The target is a Pediococcus protein annotated as a prebacteriocin, and the sequence used here may be only one domain of it. The binder, a nanobody, addresses a mostly helical site in the C-terminal half of this sequence, rich in tyrosines and aliphatic side chains. All the structures and effects described here are predictions from a model, and none has been checked by experiment.

Target sequence: MDKKQQEIFDLIDTAYKDPKIKQNPEISSFLLTYATELENNVEVKLVCIRISRKITYYLLAHHYVAPQALTTLYQGIAANAEKYWGLIYLY

Starting nanobody: EVQLVESGGGLVQPGGSLRLSCVGSGRISRYKSLGWYRQAPGQEPEFLARINGGGSTEYADSVKGRFTISRDLAKSTVYLQMDYLKPEDTAVYYCNAVDKKTFNMAWGQGTQVTVSS

Here is the predicted structure of the unmutated complex.
Amino acid sequence: MDKKQQEIFDLIDTAYKDPKIKQNPEISSFLLTYATELENNVEVKLVCIRISRKITYYLLAHHYVAPQALTTLYQGIAANAEKYWGLIYLY
Amino acid sequence: EVQLVESGGGLVQPGGSLRLSCVGSGRISRYKSLGWYRQAPGQEPEFLARINGGGSTEYADSVKGRFTISRDLAKSTVYLQMDYLKPEDTAVYYCNAVDKKTFNMAWGQGTQVTVSS
């Protein structure tokens, strides 16, 4: 994986290993999906858009109740997207 | 920590209009993104509109032409003007902000909009 892919993968992997994330099948499942997309060389910008939208919808659907590791992941994804593409509009 | 409070929801007849307000406890110019989402019971959440720090806007196709997002920086307020309302617009509406520096998300508690005859 190139540097951008590795940075995003590491953020997802960190969240995936969190004990509260492991106890949440819905979150674990979609994190695994996006980590797999990176391993299969799906474009990093596209993965960032997809995962940030999934996290945002999850938070809204659960009245903002989520493991801290999930909101930390969103922050890391958003910071990397801004750094590389100047984009803040993650869906 | 910033807090967001939505208001302006209510009962309206089809074809009517409402303006939602979202007041922030701090300066909203500090945010990269300010936006509106909605969720009806038993439905997935839906993005509606956002405005960035530079003032550019984006809308979901489902509301383009009917909804307008705007802001008043002096009042720390974001607005959603909703025109030509339909029964399918019935939902709880939430505002959201993303911090410029930390990328923390802040959410309001939501305001109910009901479109019914």

Numbering runs sequentially along each chain and follows no antibody scheme. At the start, the nanobody's framework residues Y37, P45, Y94 and W107 cover a patch around target L60. In CDR3, F103 lies across target Q75, A78, A79 and E82, while M105 meets target L59 and Y74. K32 in CDR1 forms a salt bridge with target E82, and CDR2 reaches the target's tail, Y89 to Y91. Every mutation is made in the nanobody and compared with the parent sequence, meaning the best design so far.

## Round 1: S33A and F103L

Together, S33A and F103L are predicted to impair binding. S33 in CDR1 has no consistent partner, but the F103 ring spans the target helix from Q75 to E82. Leucine is smaller and lacks a flat face, so it may cover that surface less well. The variant cannot be placed reliably, however, and the two effects cannot be separated.

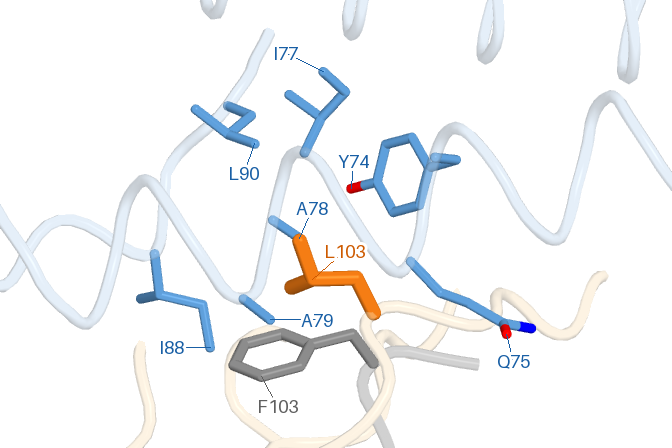
F103L, overlaid on the earlier pose near target Q75, A78 and A79, with the old side chain gray, the new one orange and target residues blue. Throughout, dashed lines are the polar contacts of just the one model drawn; the text counts only contacts that most of the models share.

## Round 2: E58N and N104H

With E58N and N104H, computed binding goes up. In CDR2, E58 had a hydrogen bond to target Y91, whereas N58 makes no lasting contact. In CDR3, H104 keeps the hydrogen bond to target Q75 and also rests against that residue, while framework F47 gains contact with target Y57. The added packing may outweigh the lost bond. Both mutations enter the parent sequence.

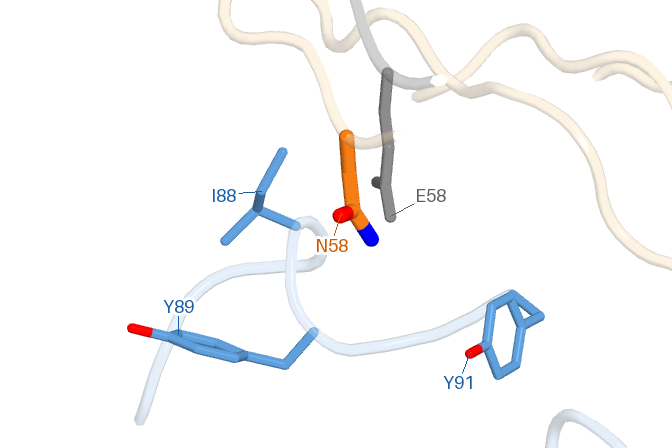
E58N beside target I88, Y89 and Y91.

## Round 3: K32Q and F103Q

The K32Q and F103Q variant underperforms severely in silico. In the parent sequence, both positions engage target E82, one through charge and the other through packing. Glutamine offers neither lysine's positive charge nor phenylalanine's broad nonpolar face. Either loss could matter, although the model yields no dependable arrangement to examine.

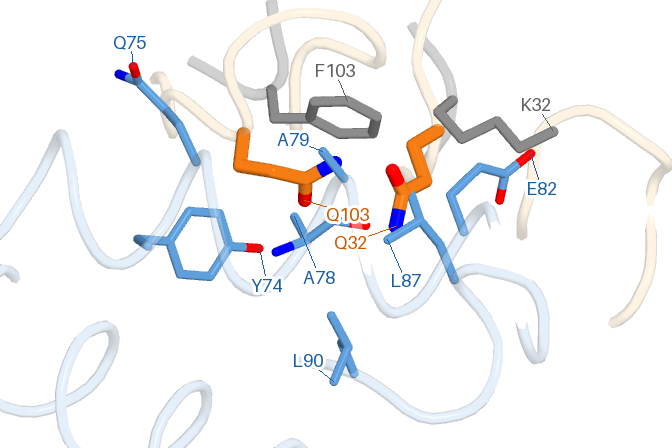
K32Q and F103Q superimposed on the earlier pose, with target A78, A79, E82 and L87.

## Round 4: R50M and N58Y

Combining R50M with N58Y sends computed binding sharply down. R50 in CDR2 lies against target L90 and hydrogen bonds to its backbone, a bond that a methionine side chain cannot donate. Tyrosine also adds bulk at position 58, which had no stable contact. Both explanations are tentative because the variant's placement is uncertain.

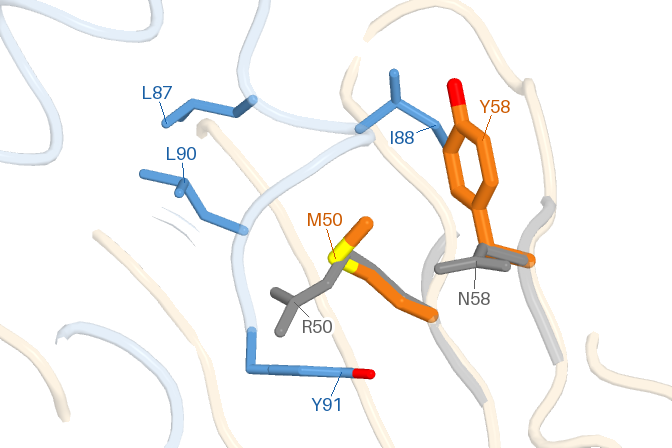
R50M and N58Y laid over the earlier pose near target L87, I88, L90 and Y91.

## Round 5: H104E and M105Y

H104E with M105Y is predicted to impair binding greatly. The parent sequence sets H104 against target Q75 and the flexible M105 against target L59 and Y74. A rigid tyrosine may not fit that space, and glutamate replaces a ring with a negative charge. No trustworthy pose emerges to distinguish these possibilities.

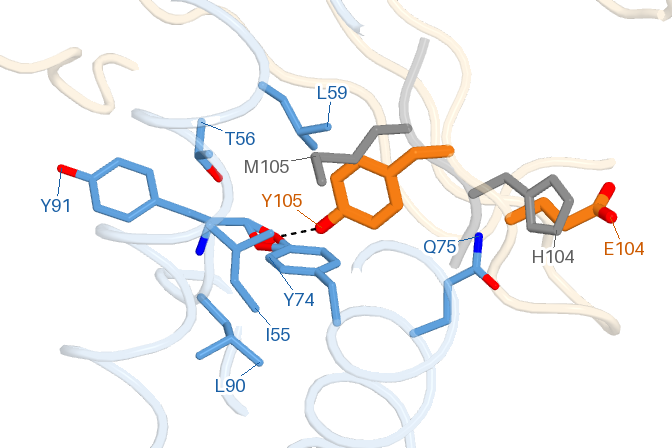
H104E and M105Y with target T56, L59, Y74 and Q75.

## Round 6: R50L and N52S

Computed binding goes down with R50L and N52S. N52 only grazes target L87, so R50 appears to have more to lose. Leucine, like methionine, cannot reproduce its hydrogen bond to the target L90 backbone. This suggests that hydrophobicity alone is insufficient here, though neither round isolates position 50 or gives a reliable structure.

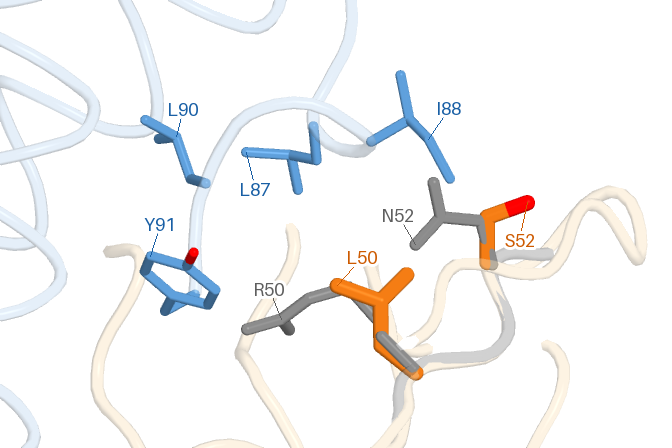
R50L and N52S overlaid on the earlier pose beside target L87, I88 and L90.

## Round 7: G54R and S56T

The CDR2 pair G54R and S56T outperforms the parent sequence in silico. Position 54 has no regular target contact before or after. The nanobody's new T56, one methyl group larger than serine, just brushes target I88, and R50 now settles against I88 too. A better-seated loop is plausible, but these modest changes explain the gain only partly. Both mutations are carried forward.

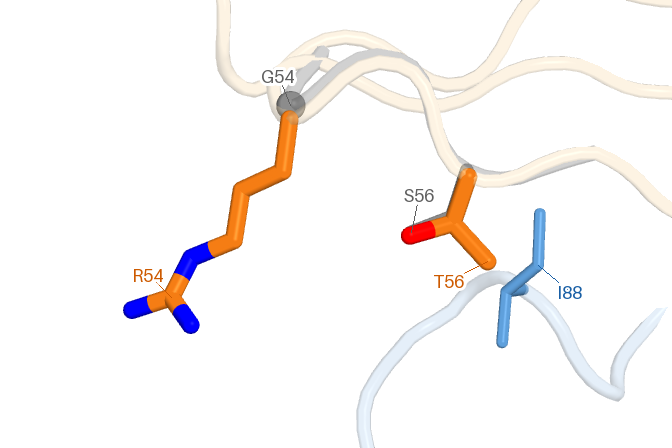
G54R and S56T with target I88.

## Round 8: V98M and H104N

Introducing V98M and H104N into CDR3 is predicted to impair binding. V98 contacts target L87, whereas the longer methionine reaches target Y74 and A78 instead. N104 forms a hydrogen bond to target Q75, which H104 by now touches only lightly, but N58 loses its contact with target I88. The new interactions may not repay the lost packing near the target's tail.

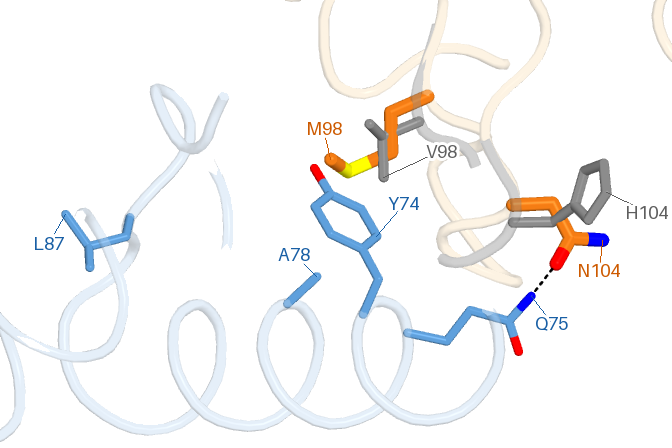
V98M and H104N among target Y74, Q75, A78 and L87.

## Round 9: N58E and F103Y

A variant carrying N58E and F103Y underperforms in silico. Position 58 gives up its packing against target I88 for a glancing contact with target Y89. Y103 still covers target Q75, A78 and A79 and gains a hydrogen bond to target E82, but loses packing against target E82 and L87. An added hydrogen bond thus does not guarantee a better design.

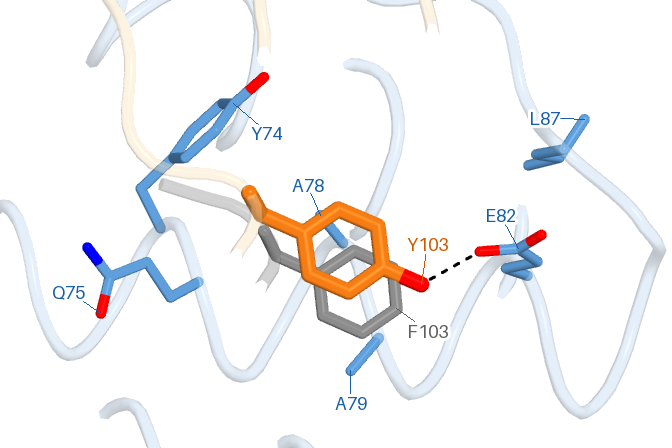
F103Y with target Q75, A78, A79, E82 and L87.

## Round 10: N58D and F103Y

When F103Y is paired with N58D, computed binding again goes down. Here Y103 both lies against and hydrogen bonds to target E82, yet still misses target L87, while D58 has no persistent partner. Both tyrosine variants therefore lose the same contacts with target L87 and I88. Both also place an acid at position 58, so the tyrosine cannot be blamed alone.

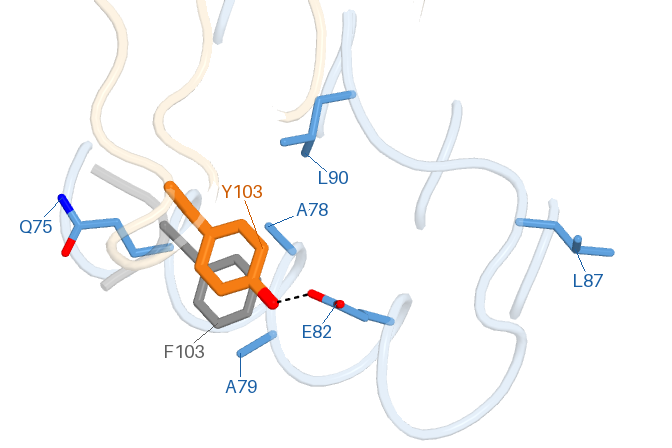
F103Y near target A78, A79, E82, L87 and L90.

## Round 11: S33P and M105V

S33P and M105V together are predicted to impair binding severely. In the parent sequence, S33 now contacts target L87, and M105 reaches target L59 and Y74. Proline may distort the backbone, while the short, branched valine may fall short of methionine's partners. The modelled complex is too uncertain to confirm either idea.

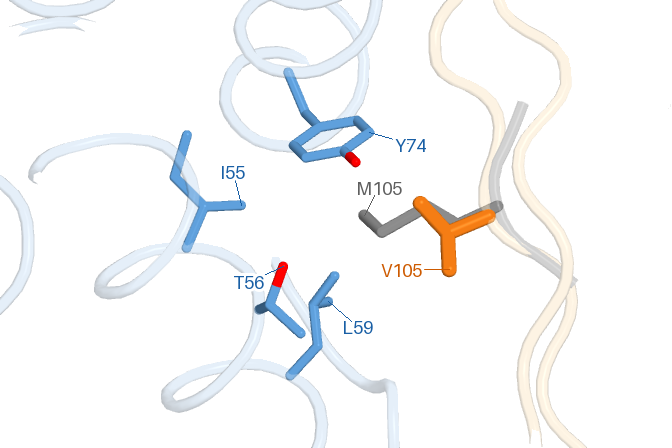
M105V superimposed on the earlier pose, with target I55, T56, L59 and Y74.

## Round 12: N52D and N58S

With N52D and N58S, the nanobody underperforms in silico. Both asparagines rest against target I88, and neither replacement maintains a target contact. Charged aspartate is probably a poorer neighbor for isoleucine, and serine may be too short to reach it.

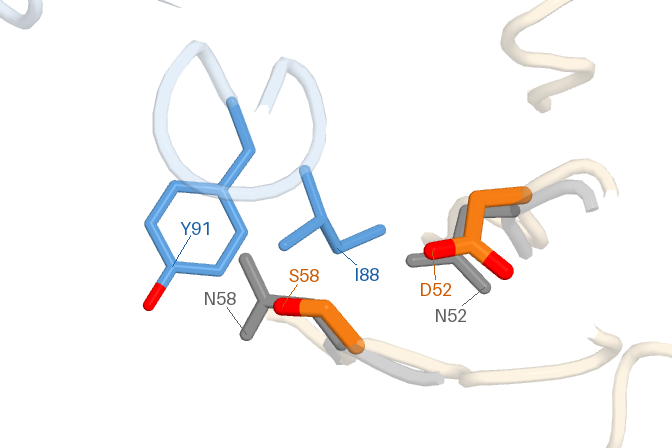
N52D and N58S near target I88 and Y91.

## Round 13: N58D and K100P

Computed binding is essentially unchanged by N58D and K100P. The nanobody adopts a different pose, in which position 58 leaves target I88 and skims target H63. In CDR3, P100 lightly touches target Y64, where lysine had no steady partner. Because the pose shifts, the tie says little about either mutation in the original arrangement, and neither is kept.

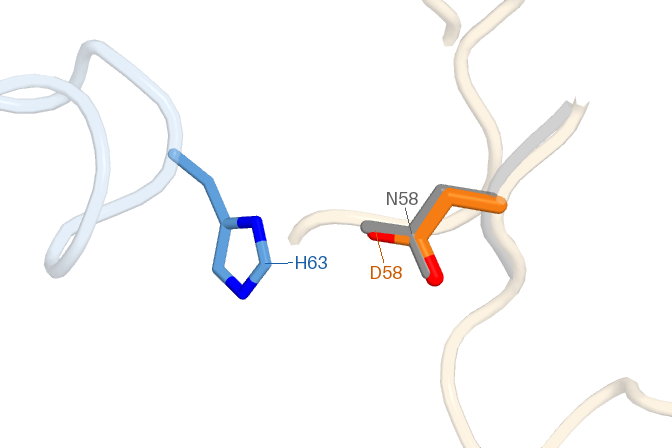
N58D near target H63, with the old binder overlaid on the new pose.

## Round 14: R30S and S33R

The CDR1 mutations R30S and S33R are predicted to improve binding greatly. Position 30 has no stable target contact in either form. R33 preserves serine's contact with target L87 and adds hydrogen bonds to the backbone of target L90 and Y91. Arginine's long reach and several donors suit the exposed backbone oxygens of a chain end. R33 is therefore the likelier source of the gain, although it is not tested alone. Both mutations join the parent sequence.

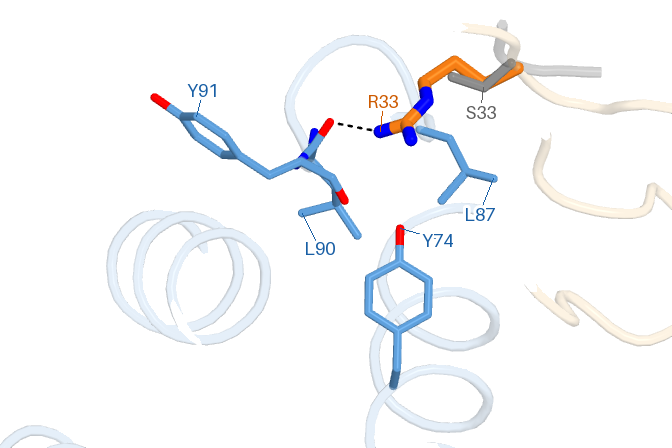
S33R with target Y74, L87, L90 and Y91.

## Round 15: N58Y and N96G

Computed binding goes down steeply with N58Y and N96G. N58 sits against target I88, while N96 in CDR3 makes only marginal contact with target T56. As in round 4, a variant containing Y58 has no well-defined placement, which hints that the ring is too bulky. Glycine could also loosen the base of CDR3.

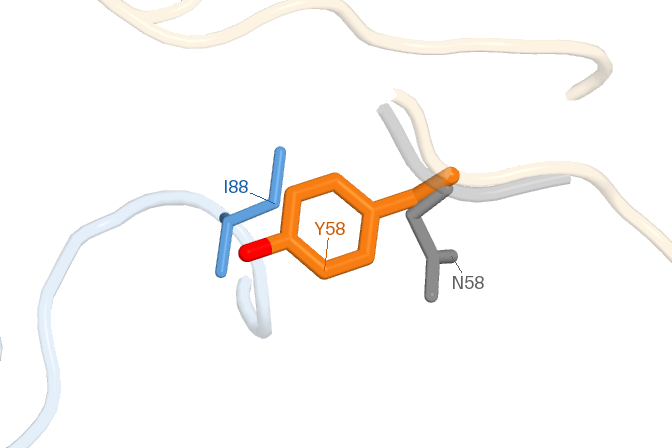
N58Y laid over the earlier pose beside target I88.

## Round 16: K32S and T56G

K32S with T56G performs about as well as the parent sequence in silico. S32 loses the salt bridge to target E82 and retains only faint contact with target E82 and L87. Nanobody position 56 grazes target I88 either way. The salt bridge thus seems dispensable in this background, perhaps because R33 now anchors CDR1. The parent sequence is retained.

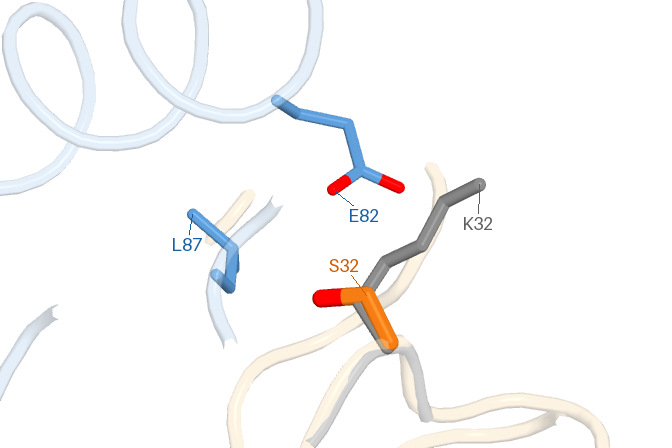
K32S beside target E82 and L87.

## Round 17: Y31I and K100P

Y31I and K100P leave predicted binding about level. Neither position engages the target consistently, before or after. Elsewhere, R33, H104 and M105 gain contacts with target I88, Q75 and L59, respectively, while R50 loses its bond to the target L90 backbone and N58 leaves target I88. These shifts may offset each other, and the mutations are not adopted.

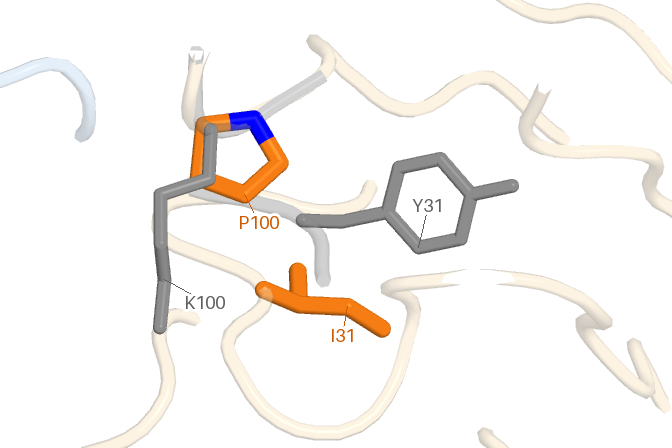
Y31I and K100P, with no target residue close enough to be drawn.

## The final design

The best design is the parent sequence established in round 14. It carries R30S, S33R, G54R, S56T, E58N and N104H, has a confidently modelled interface, and far outperforms the starting nanobody in silico.

Final nanobody: EVQLVESGGGLVQPGGSLRLSCVGSGRISSYKRLGWYRQAPGQEPEFLARINGRGTTNYADSVKGRFTISRDLAKSTVYLQMDYLKPEDTAVYYCNAVDKKTFHMAWGQGTQVTVSS

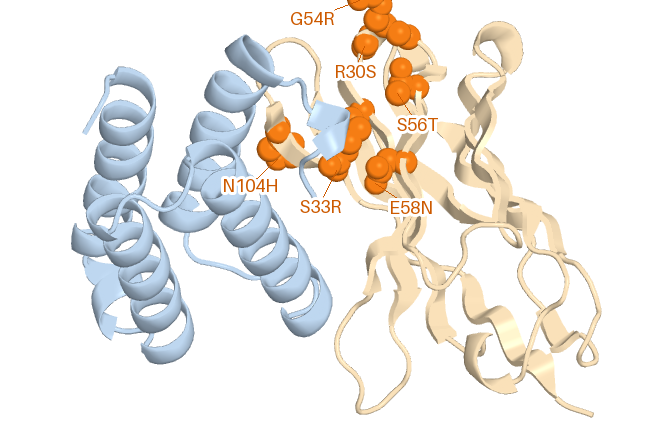
The final complex, with the target pale blue, the nanobody pale orange and side chains that differ from the start as orange spheres.

The predictions favor long hydrogen bond donors facing the target's tail. Nanobody R33 and R50 between them bond to the backbone of target I88, L90 and Y91, and they also lie against the surrounding residues. Nearby, a compact, neutral asparagine at nanobody position 58 suits target I88, and V98 meets target Y74 and L87.

Along the target's helices, the predictions favor well-fitted nonpolar surfaces: phenylalanine at nanobody position 103, over target A78 and A79, and flexible methionine at position 105, beside target T56 and Y74. Framework Y37, P45, F47, Y94 and W107 provide a largely aromatic cover for target T56, Y57, L60 and Y64, although no round tests them. Nanobody positions 31, 32, 56 and 100 appear more tolerant in the final background.

Because every mutation comes with a partner, the changes to avoid are inferences. The predictions weigh against aliphatic replacements for nanobody R50, tyrosine or generally an acid at position 58, proline at position 33, and departures from the shapes of F103 and M105. They favor designs that add hydrogen bonds to the tail's backbone while preserving the packing around target L87 and I88.